Client: Which surface of the target does this nanobody cover?

Consultant: In the modelled complex it covers a patch of strands, helical residues and loops, including a stretch near the C-terminus. The target is a nuclear transport factor 2 family protein from Bacillaceae.

Client: The target sequence is: MKVSNVSNLVRQYFTAYETKNKKTLDVLLSENFQFNSPVDDHINKKAYLQRCWPSSKHIQAYDIQNLLADGNEAVIRYECWLKSGTSYRNMEYFKIVGDKIEEIDVYFGYDLRKEFFSSAEGGNDG

The starting nanobody is: QVQLQESGGGLVQAGGSLRLSCAGSGRQRIIIASAWFRQAPGKEREFVSSINTITGKTVYRDSVKGRFTIARDNAANAVYLQMNSLKPEDTAVYYCAAETLMYYETYWGQGTQVTVSS

Modelled complex:
């Protein structure tokens, strides 16, 4: 399998999320697909589409910073811009078997120092 | 979906104390921050306190600092607000809120009434 084909499959995966194209995503994922992340670990294709795919509604765009492929594997580093106007950075591992994505492992890069629920504070309560 | 349920509100005399609890349920999510807000009749909802659930950093509205303490019990999936030295000005509906790590989604409770009589 050529390195450019692996990279193209990974890019198509992120494009499906940006365009909210579940049908394309379903075609890209193998029937033996396994997804791993800190919140949904060792889940199959059916569970992934039920639990993870709905979050695609929050996504505005991906800014792919690095996509590195070797053999049938790839690692991607990206910033994801949300429709809310904020962003986060992640890394993901991809394994390709045939022309299908067989495995994705997600490593969260969210900034834990981000201020949450911040609003005006202090003496003016009006 | 994350669901939040407040409890512990009620009527208390000025100078008294109450402890609010907020229990979370529903689909497993990593909560990055929990907060309490309050809204008195005819006023806008205002920030009271927050806690970053990972770092433990707390923030307080100036008017409650030293009187209120926010705490989170990660094992119980609950956040608490200990309110001491209560004043009539603290009378409001108190809402808990949680923000998830993924996509920074915010979830709100239904509110619990706190009434401080003079």
């Amino acid at each position: 399998m050529k390195v450019s084909n692996v990279s193209n499959l990974v890019r198509q995966y992120f494009t499906a999320y940006e365009t909210k194209n579940k049908k394309t995503l379903d075609v890209l994922l193998s029937e033996n697909f396994q997804f791993n992340s800190p919140v949904d670990d060792h889940i199959n294709k059916k569970a992934y589409l039920q639990r993870c795919w709905p979050s695609s509604k929050h996504i505005q765009a991906y800014d792919i910073q690095n996509l590195l492929a070797d053999g049938n594997e790839a690692v991607i580093r990206y910033e994801c811009w949300l429709k809310s106007g904020t962003s986060y950075r992640n890394m993901e591992y991809f394994k390709i078997v045939g022309d299908k994505i067989e495995e994705i492992d997600v490593y969260f890069g969210y900034d834990l120092r981000k201020e949450f629920f911040s609003s005006a504070e202090g003496g003016n309560d009006g | 979906q994350v669901q939040l349920q407040e409890s512990g509100g009620g009527l208390v005399q000025a100078g008294g104390s109450l402890r609010l609890s907020c229990a979370g349920s529903g689909r497993q999510r990593i909560i990055i921050a929990s907060a309490w807000f309050r809204q008195a009749p005819g006023k806008e909802r205002e920030f009271v306190s927050s806690i970053n659930t990972i770092t433990g950093k707390t923030v307080y509205r100036d008017s409650v600092k030293g009187r209120f303490t926010i705490a989170r019990d990660n094992a119980a999936n609950a956040v608490y607000l200990q309110m001491n030295s209560l004043k009539p000005e603290d009378t409001a509906v108190y809402y808990c809120a949680a923000e998830t790590l993924m996509y920074y989604e915010t979830y709100w409770g239904q509110g619990t009434q706190v009434t401080v009589s003079s």

Consultant: Every structure and binding change here is computed, with nothing measured at the bench. Numbering runs sequentially along each chain and follows no antibody scheme. Each variant is compared with the incumbent, the best design so far.

Client: Could swapping isoleucine 32 to arginine, methionine 102 to glutamine and threonine 106 to isoleucine boost the binder's affinity?

Consultant: Yes, predicted binding improves, and all three carry forward. The starting design has no reliable placement on the target, but this variant finds one. In CDR1, Arg32 hydrogen-bonds to the backbone of target Lys114 and rests against Phe116. In CDR3, Gln102 meets target Phe108, and Ile106 meets target Phe117. Because the swaps arrive together, none earns the credit alone.

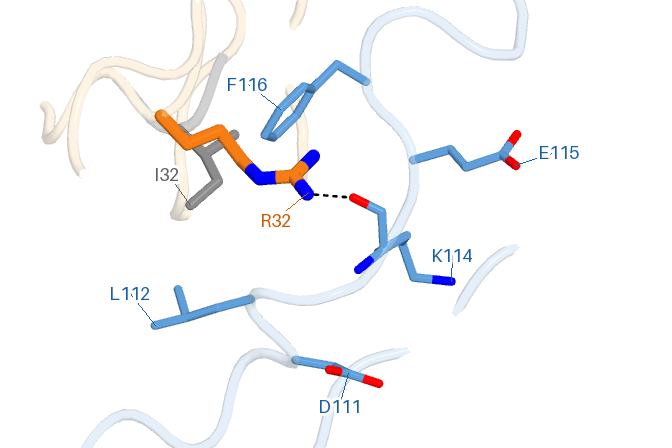
Isoleucine 32 to arginine, with the old side chain gray, the new one orange, and target residues including Lys114, Glu115 and Phe116 blue. Throughout, dashed lines are the polar contacts of just the one model drawn; the text counts only contacts that most of the models share.

Client: Classify glutamate 99 to valine: enhancing, neutral or detrimental?

Consultant: Neutral in the prediction, so the incumbent stays. Glu99 in CDR3 lies against target Phe117 and hydrogen-bonds to its backbone. Valine gives up that bond but touches both Phe116 and Phe117. The binder also shifts: its Arg32 gains bonds to the backbone of target Asp111 and Leu112, while packing is lost elsewhere. Gains and losses may cancel.

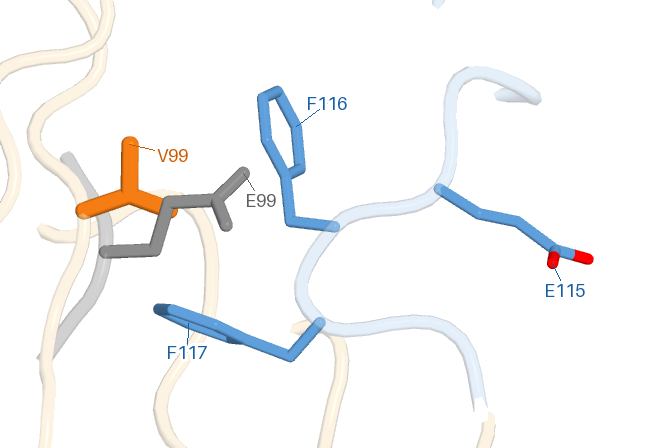
Glutamate 99 to valine, beside target Glu115, Phe116 and Phe117.

Client: How does a variant with arginine 32 to tyrosine, alanine 35 to methionine and glutamate 99 to proline compare with the incumbent?

Consultant: It falls far short in predicted affinity and can no longer be placed with confidence. All three original residues touch target Phe116 or Phe117, and Arg32 and Glu99 also bond to the target backbone nearby. Added bulk and a proline could disrupt that grip, though no single culprit can be identified.

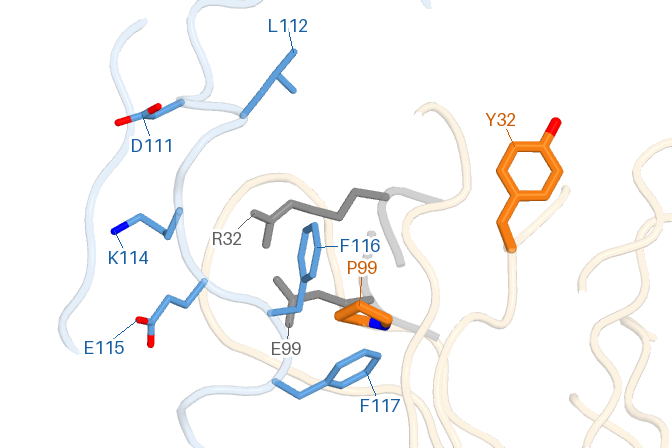
Arginine 32 to tyrosine and glutamate 99 to proline, laid onto the earlier pose near target Lys114, Phe116 and Phe117.

Client: Judge alanine 98 to histidine: does binding drop?

Consultant: No, computed binding holds steady, and the swap is not kept. Either side chain at this CDR3 position only grazes target Phe117, which may explain the tolerance. A new contact between binder Ile54 and target Leu112 brings no evident benefit.

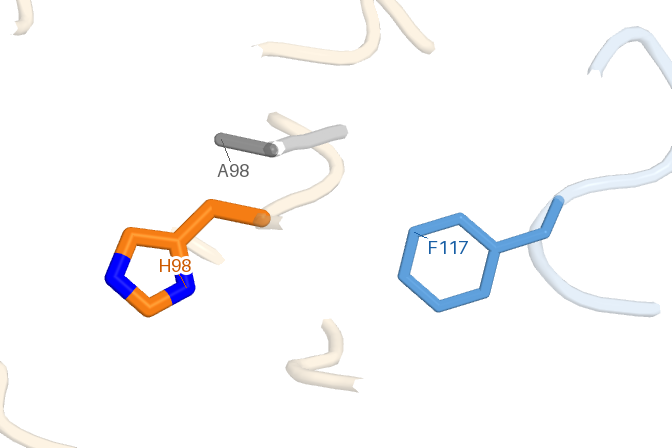
Alanine 98 to histidine, beside target Phe117.

Client: Could arginine 29 to asparagine strengthen binding?

Consultant: Yes, it is expected to, and this becomes the incumbent. Arg29 in CDR1 merely brushes target Ser55, whereas Asn29 sits against target Val39 and hydrogen-bonds to its backbone. A short, neutral amide seems well suited to that loop. Binder Gln102 also gains packing against target Tyr88 and a hydrogen bond to Asn90, so some of the benefit may be indirect.

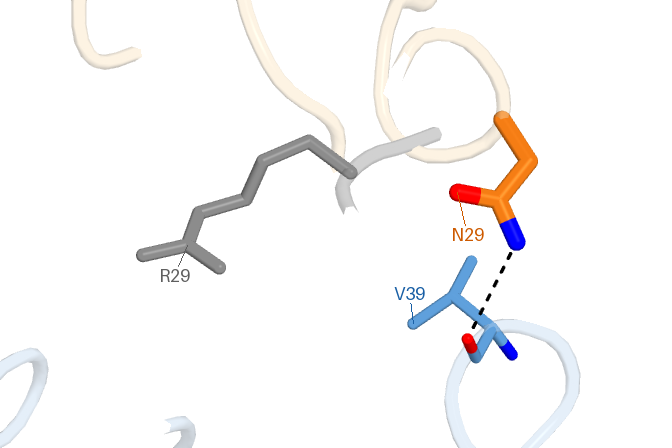
Arginine 29 to asparagine near target Val39, with the old binder laid onto the new pose.

Client: Is leucine 101 to proline enhancing, neutral or detrimental?

Consultant: Strongly detrimental, as modelled. Leu101 in CDR3 lies against target Phe108 and Tyr110. Proline keeps Tyr110 but trades Phe108 for Phe116. Elsewhere, binder Arg32 loses its backbone bond, which in the incumbent goes to target Glu115, and binder Asn52 and Tyr103 lose packing. Proline restricts the backbone, so it plausibly distorts the loop and unsettles its neighbours.

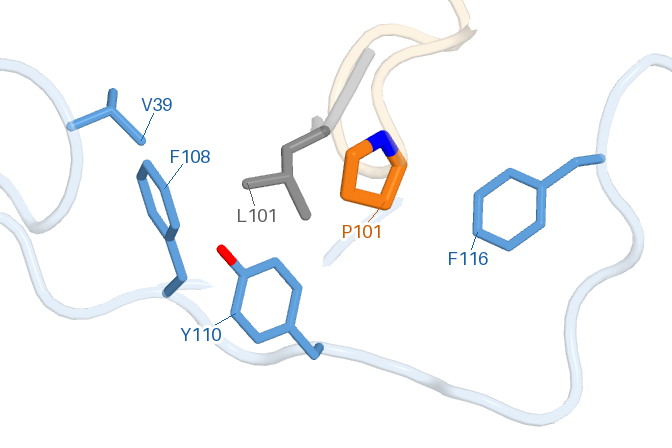
Leucine 101 to proline, among target Val39, Phe108, Tyr110 and Phe116.

Client: How does glutamine 102 to serine measure up to the incumbent?

Consultant: It falls short in predicted binding. Gln102 is long enough to lie along target Tyr88 and Phe108 while its amide bonds to Asn90. Serine hardly reaches the rings and loses that bond, so polarity without length appears insufficient. Binder Tyr104 also loses its bond to the backbone of target Ser87.

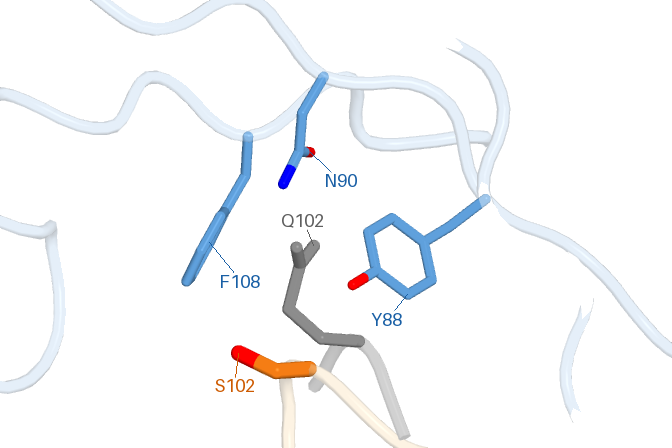
Glutamine 102 to serine, beside target Tyr88, Asn90 and Phe108.

Client: Judge isoleucine 54 to tyrosine, glutamate 99 to aspartate and glutamate 105 to glutamine together: does binding drop?

Consultant: Yes, predicted binding drops. Position 54 in CDR2 makes no consistent contact before or after. The shorter Asp99 keeps its hold on target Phe117 but loses Phe116, and Gln105 in CDR3 still touches target His58 without hydrogen-bonding to it. Binder Tyr104 again loses its bond to target Ser87. These losses may outweigh a new contact between binder Ile106 and target Ser119.

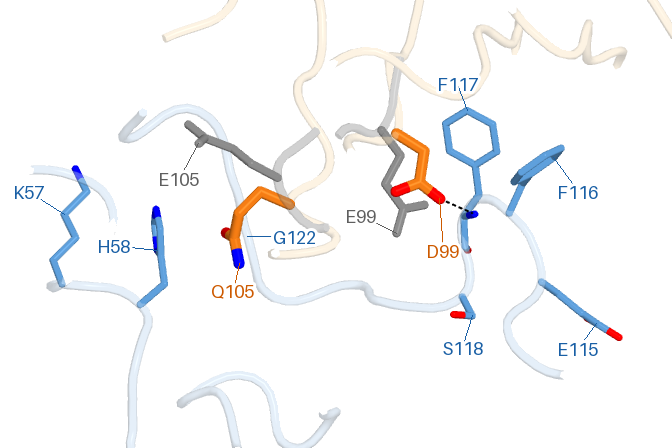
Glutamate 99 to aspartate and glutamate 105 to glutamine, near target His58, Phe116 and Phe117.

Client: Could asparagine 29 to aspartate boost affinity?

Consultant: No, it sharply reduces computed affinity. Aspartate is nearly the same shape, yet it loses the backbone bond and most of the contact with target Val39. Its charged side chain cannot donate a hydrogen bond as asparagine's can, and neighbouring target Asp40 might repel it. Binder Gln102 also switches its bond from target Asn90 to Tyr88, and binder Arg32 lets go of target Glu115.

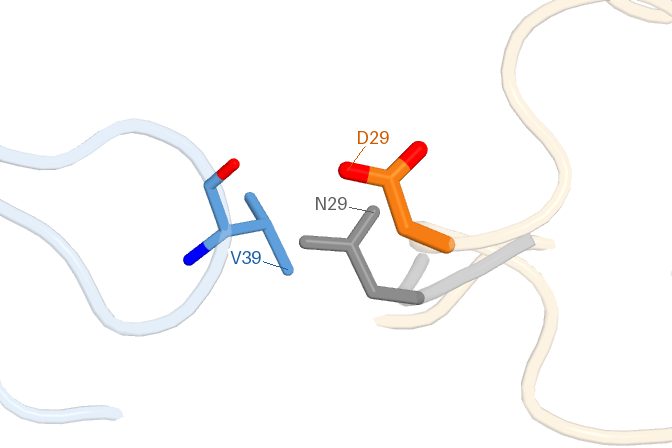
Asparagine 29 to aspartate, beside target Val39.

Client: Classify asparagine 29 to aspartate combined with leucine 101 to isoleucine and tyrosine 104 to phenylalanine.

Consultant: Detrimental, by prediction. Asp29 again only skims target Val39, while Ile101 keeps leucine's partners, target Phe108 and Tyr110. Phe104 in CDR3 still meets target Leu82, Thr86 and Lys114, but it lacks tyrosine's hydroxyl, and the bond to the Ser87 backbone is gone. Asp29 could account for the decline, although the contacts do not explain why it is milder here.

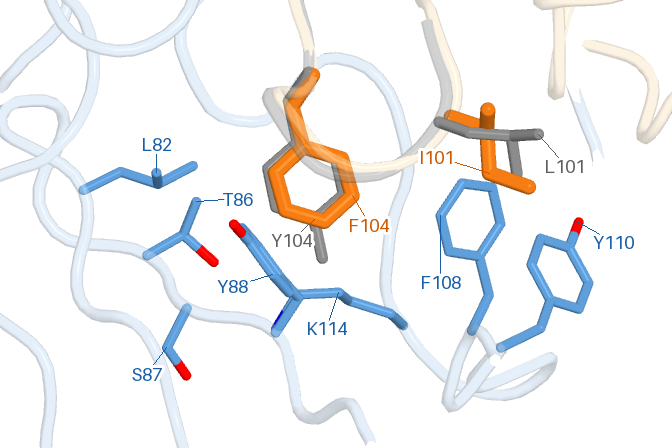
Tyrosine 104 to phenylalanine and leucine 101 to isoleucine, near target Leu82, Ser87, Phe108 and Tyr110.

Client: How does asparagine 52 to proline compare with the incumbent?

Consultant: It outperforms the incumbent in predicted affinity and takes its place. Both residues at this CDR2 position rest against target Phe116, so the contacts leave the gain unexplained. Proline's compact, nonpolar ring may suit the aromatic surface or steady the loop.

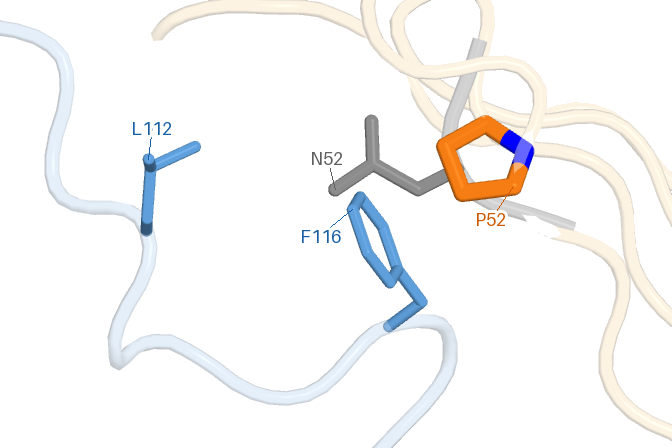
Asparagine 52 to proline, beside target Leu112 and Phe116.

Client: Does binding drop with asparagine 29 to arginine, glutamine 102 to methionine and isoleucine 106 to threonine?

Consultant: Yes, modelled binding drops when these starting residues return. Arg29 touches target Val39 without the backbone bond. Met102 covers target Tyr88 and Phe108 but makes no bond to Asn90, and Thr106 keeps target Phe117 while losing Ala120. Much of the packing survives, which suggests that the hydrogen bonds matter, though the three effects cannot be separated.

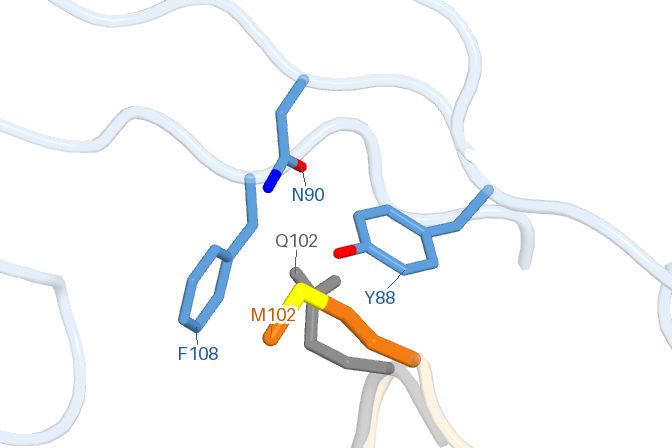
Glutamine 102 to methionine, beside target Tyr88, Asn90 and Phe108.

Client: Could arginine 32 to valine, glutamine 102 to tyrosine and tyrosine 103 to isoleucine improve binding?

Consultant: No, a large loss is predicted. Val32 retains target Phe116 but not the bond to Glu115. Tyr102 adds contact with target Val106 and forfeits the Asn90 bond. Tyr103 in CDR3 spans target Ser55, His58, Ile59, Leu82 and Tyr88, whereas isoleucine reaches only Ser55 and His58. Neighbouring binder Tyr104 loses packing too. The new nonpolar contacts apparently cannot replace the lost bonds and broad ring.

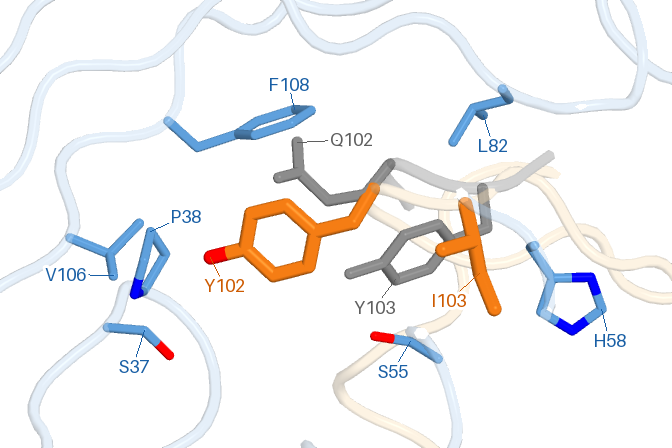
Glutamine 102 to tyrosine and tyrosine 103 to isoleucine, near target Ser55, His58, Leu82, Val106 and Phe108.

Client: Classify alanine 35 to serine: enhancing, neutral or detrimental?

Consultant: Severely detrimental in the prediction. Ala35 in CDR1 presses its methyl group against target Phe117, while serine only brushes Ser118. The binder shifts, its Ala33 and Ala97 both lose Phe117, and its Glu99 loses Phe116. The alanines seem to form a snug, nonpolar seat for the ring, where even one added hydroxyl fits poorly.

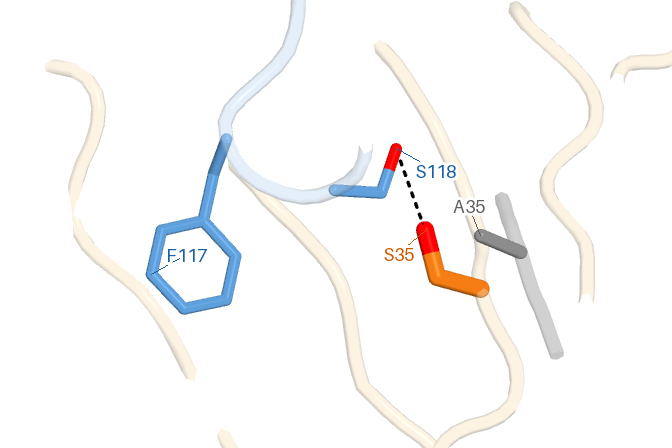
Alanine 35 to serine, beside target Phe117 and Ser118.

Client: Where does a variant with serine 50 to alanine, proline 52 to glycine and tyrosine 104 to histidine stand against the incumbent?

Consultant: It falls short in computed affinity. Ala50 in CDR2 gains packing against target Phe116 and Phe117, but Gly52, lacking a side chain, scarcely meets Phe116. His104 keeps target Thr86 and loses Leu82 and Lys114. The reduced coverage, perhaps with a looser CDR2, seems to outweigh the gain.

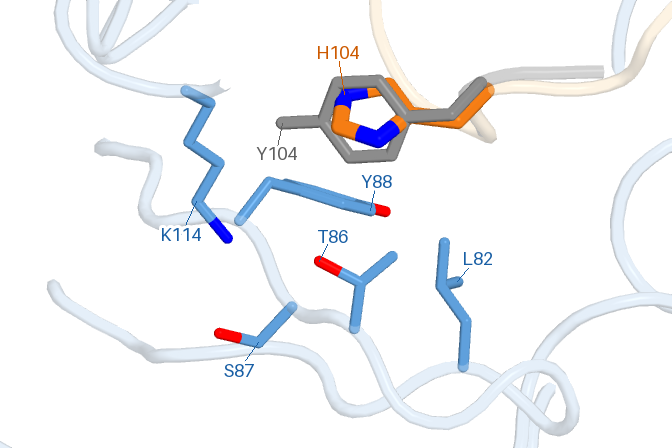
Tyrosine 104 to histidine, near target Leu82, Thr86 and Lys114.

Client: Judge proline 52 to leucine: does binding drop?

Consultant: Yes, predicted binding drops steeply. Leucine still touches target Phe116, so contacts alone give no reason. Since proline also beats asparagine, its compact shape or backbone constraint probably matters more than hydrophobicity.

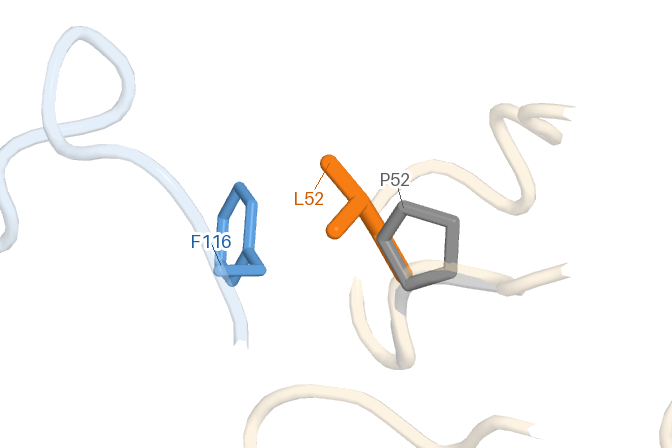
Proline 52 to leucine, beside target Phe116.

Client: Which design is best overall?

Consultant: The one carrying Asn29, Arg32, Pro52, Gln102 and Ile106. It is predicted to bind far better than the start, with moderate confidence in its interface. Its sequence is: QVQLQESGGGLVQAGGSLRLSCAGSGRQNIIRASAWFRQAPGKEREFVSSIPTITGKTVYRDSVKGRFTIARDNAANAVYLQMNSLKPEDTAVYYCAAETLQYYEIYWGQGTQVTVSS

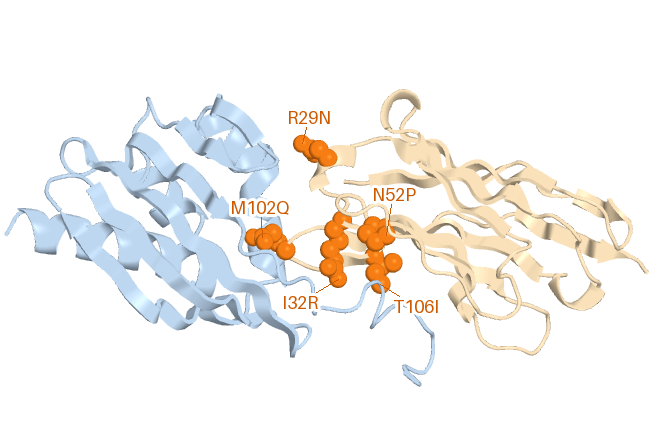
The whole final complex, with the target pale blue, the binder pale orange and side chains that differ from the start as orange spheres.

Client: What does this target want from a binder?

Consultant: The predictions favor a close fit around target Phe116 and Phe117. The binder supplies small alanines at 33, 35 and 97, proline at 52, nonpolar Phe37 and Ile106, and Arg32 reaching the target backbone. Across the strands and helix, they favor an aliphatic residue at binder position 101 against target Phe108 and Tyr110, and broad tyrosine rings at binder positions 103 and 104. Neutral amides suit two polar anchors: binder Asn29 at target Val39, and binder Gln102 at target Asn90. The preferences at binder positions 32, 103, 104 and 106 rest on combined swaps, and those at 33, 37 and 97 on contacts alone.

In the binder, histidine at 98 and valine at 99 appear tolerated. The predictions argue against aspartate at 29, serine at 35, leucine at 52, proline at 101 and a short side chain like serine at 102.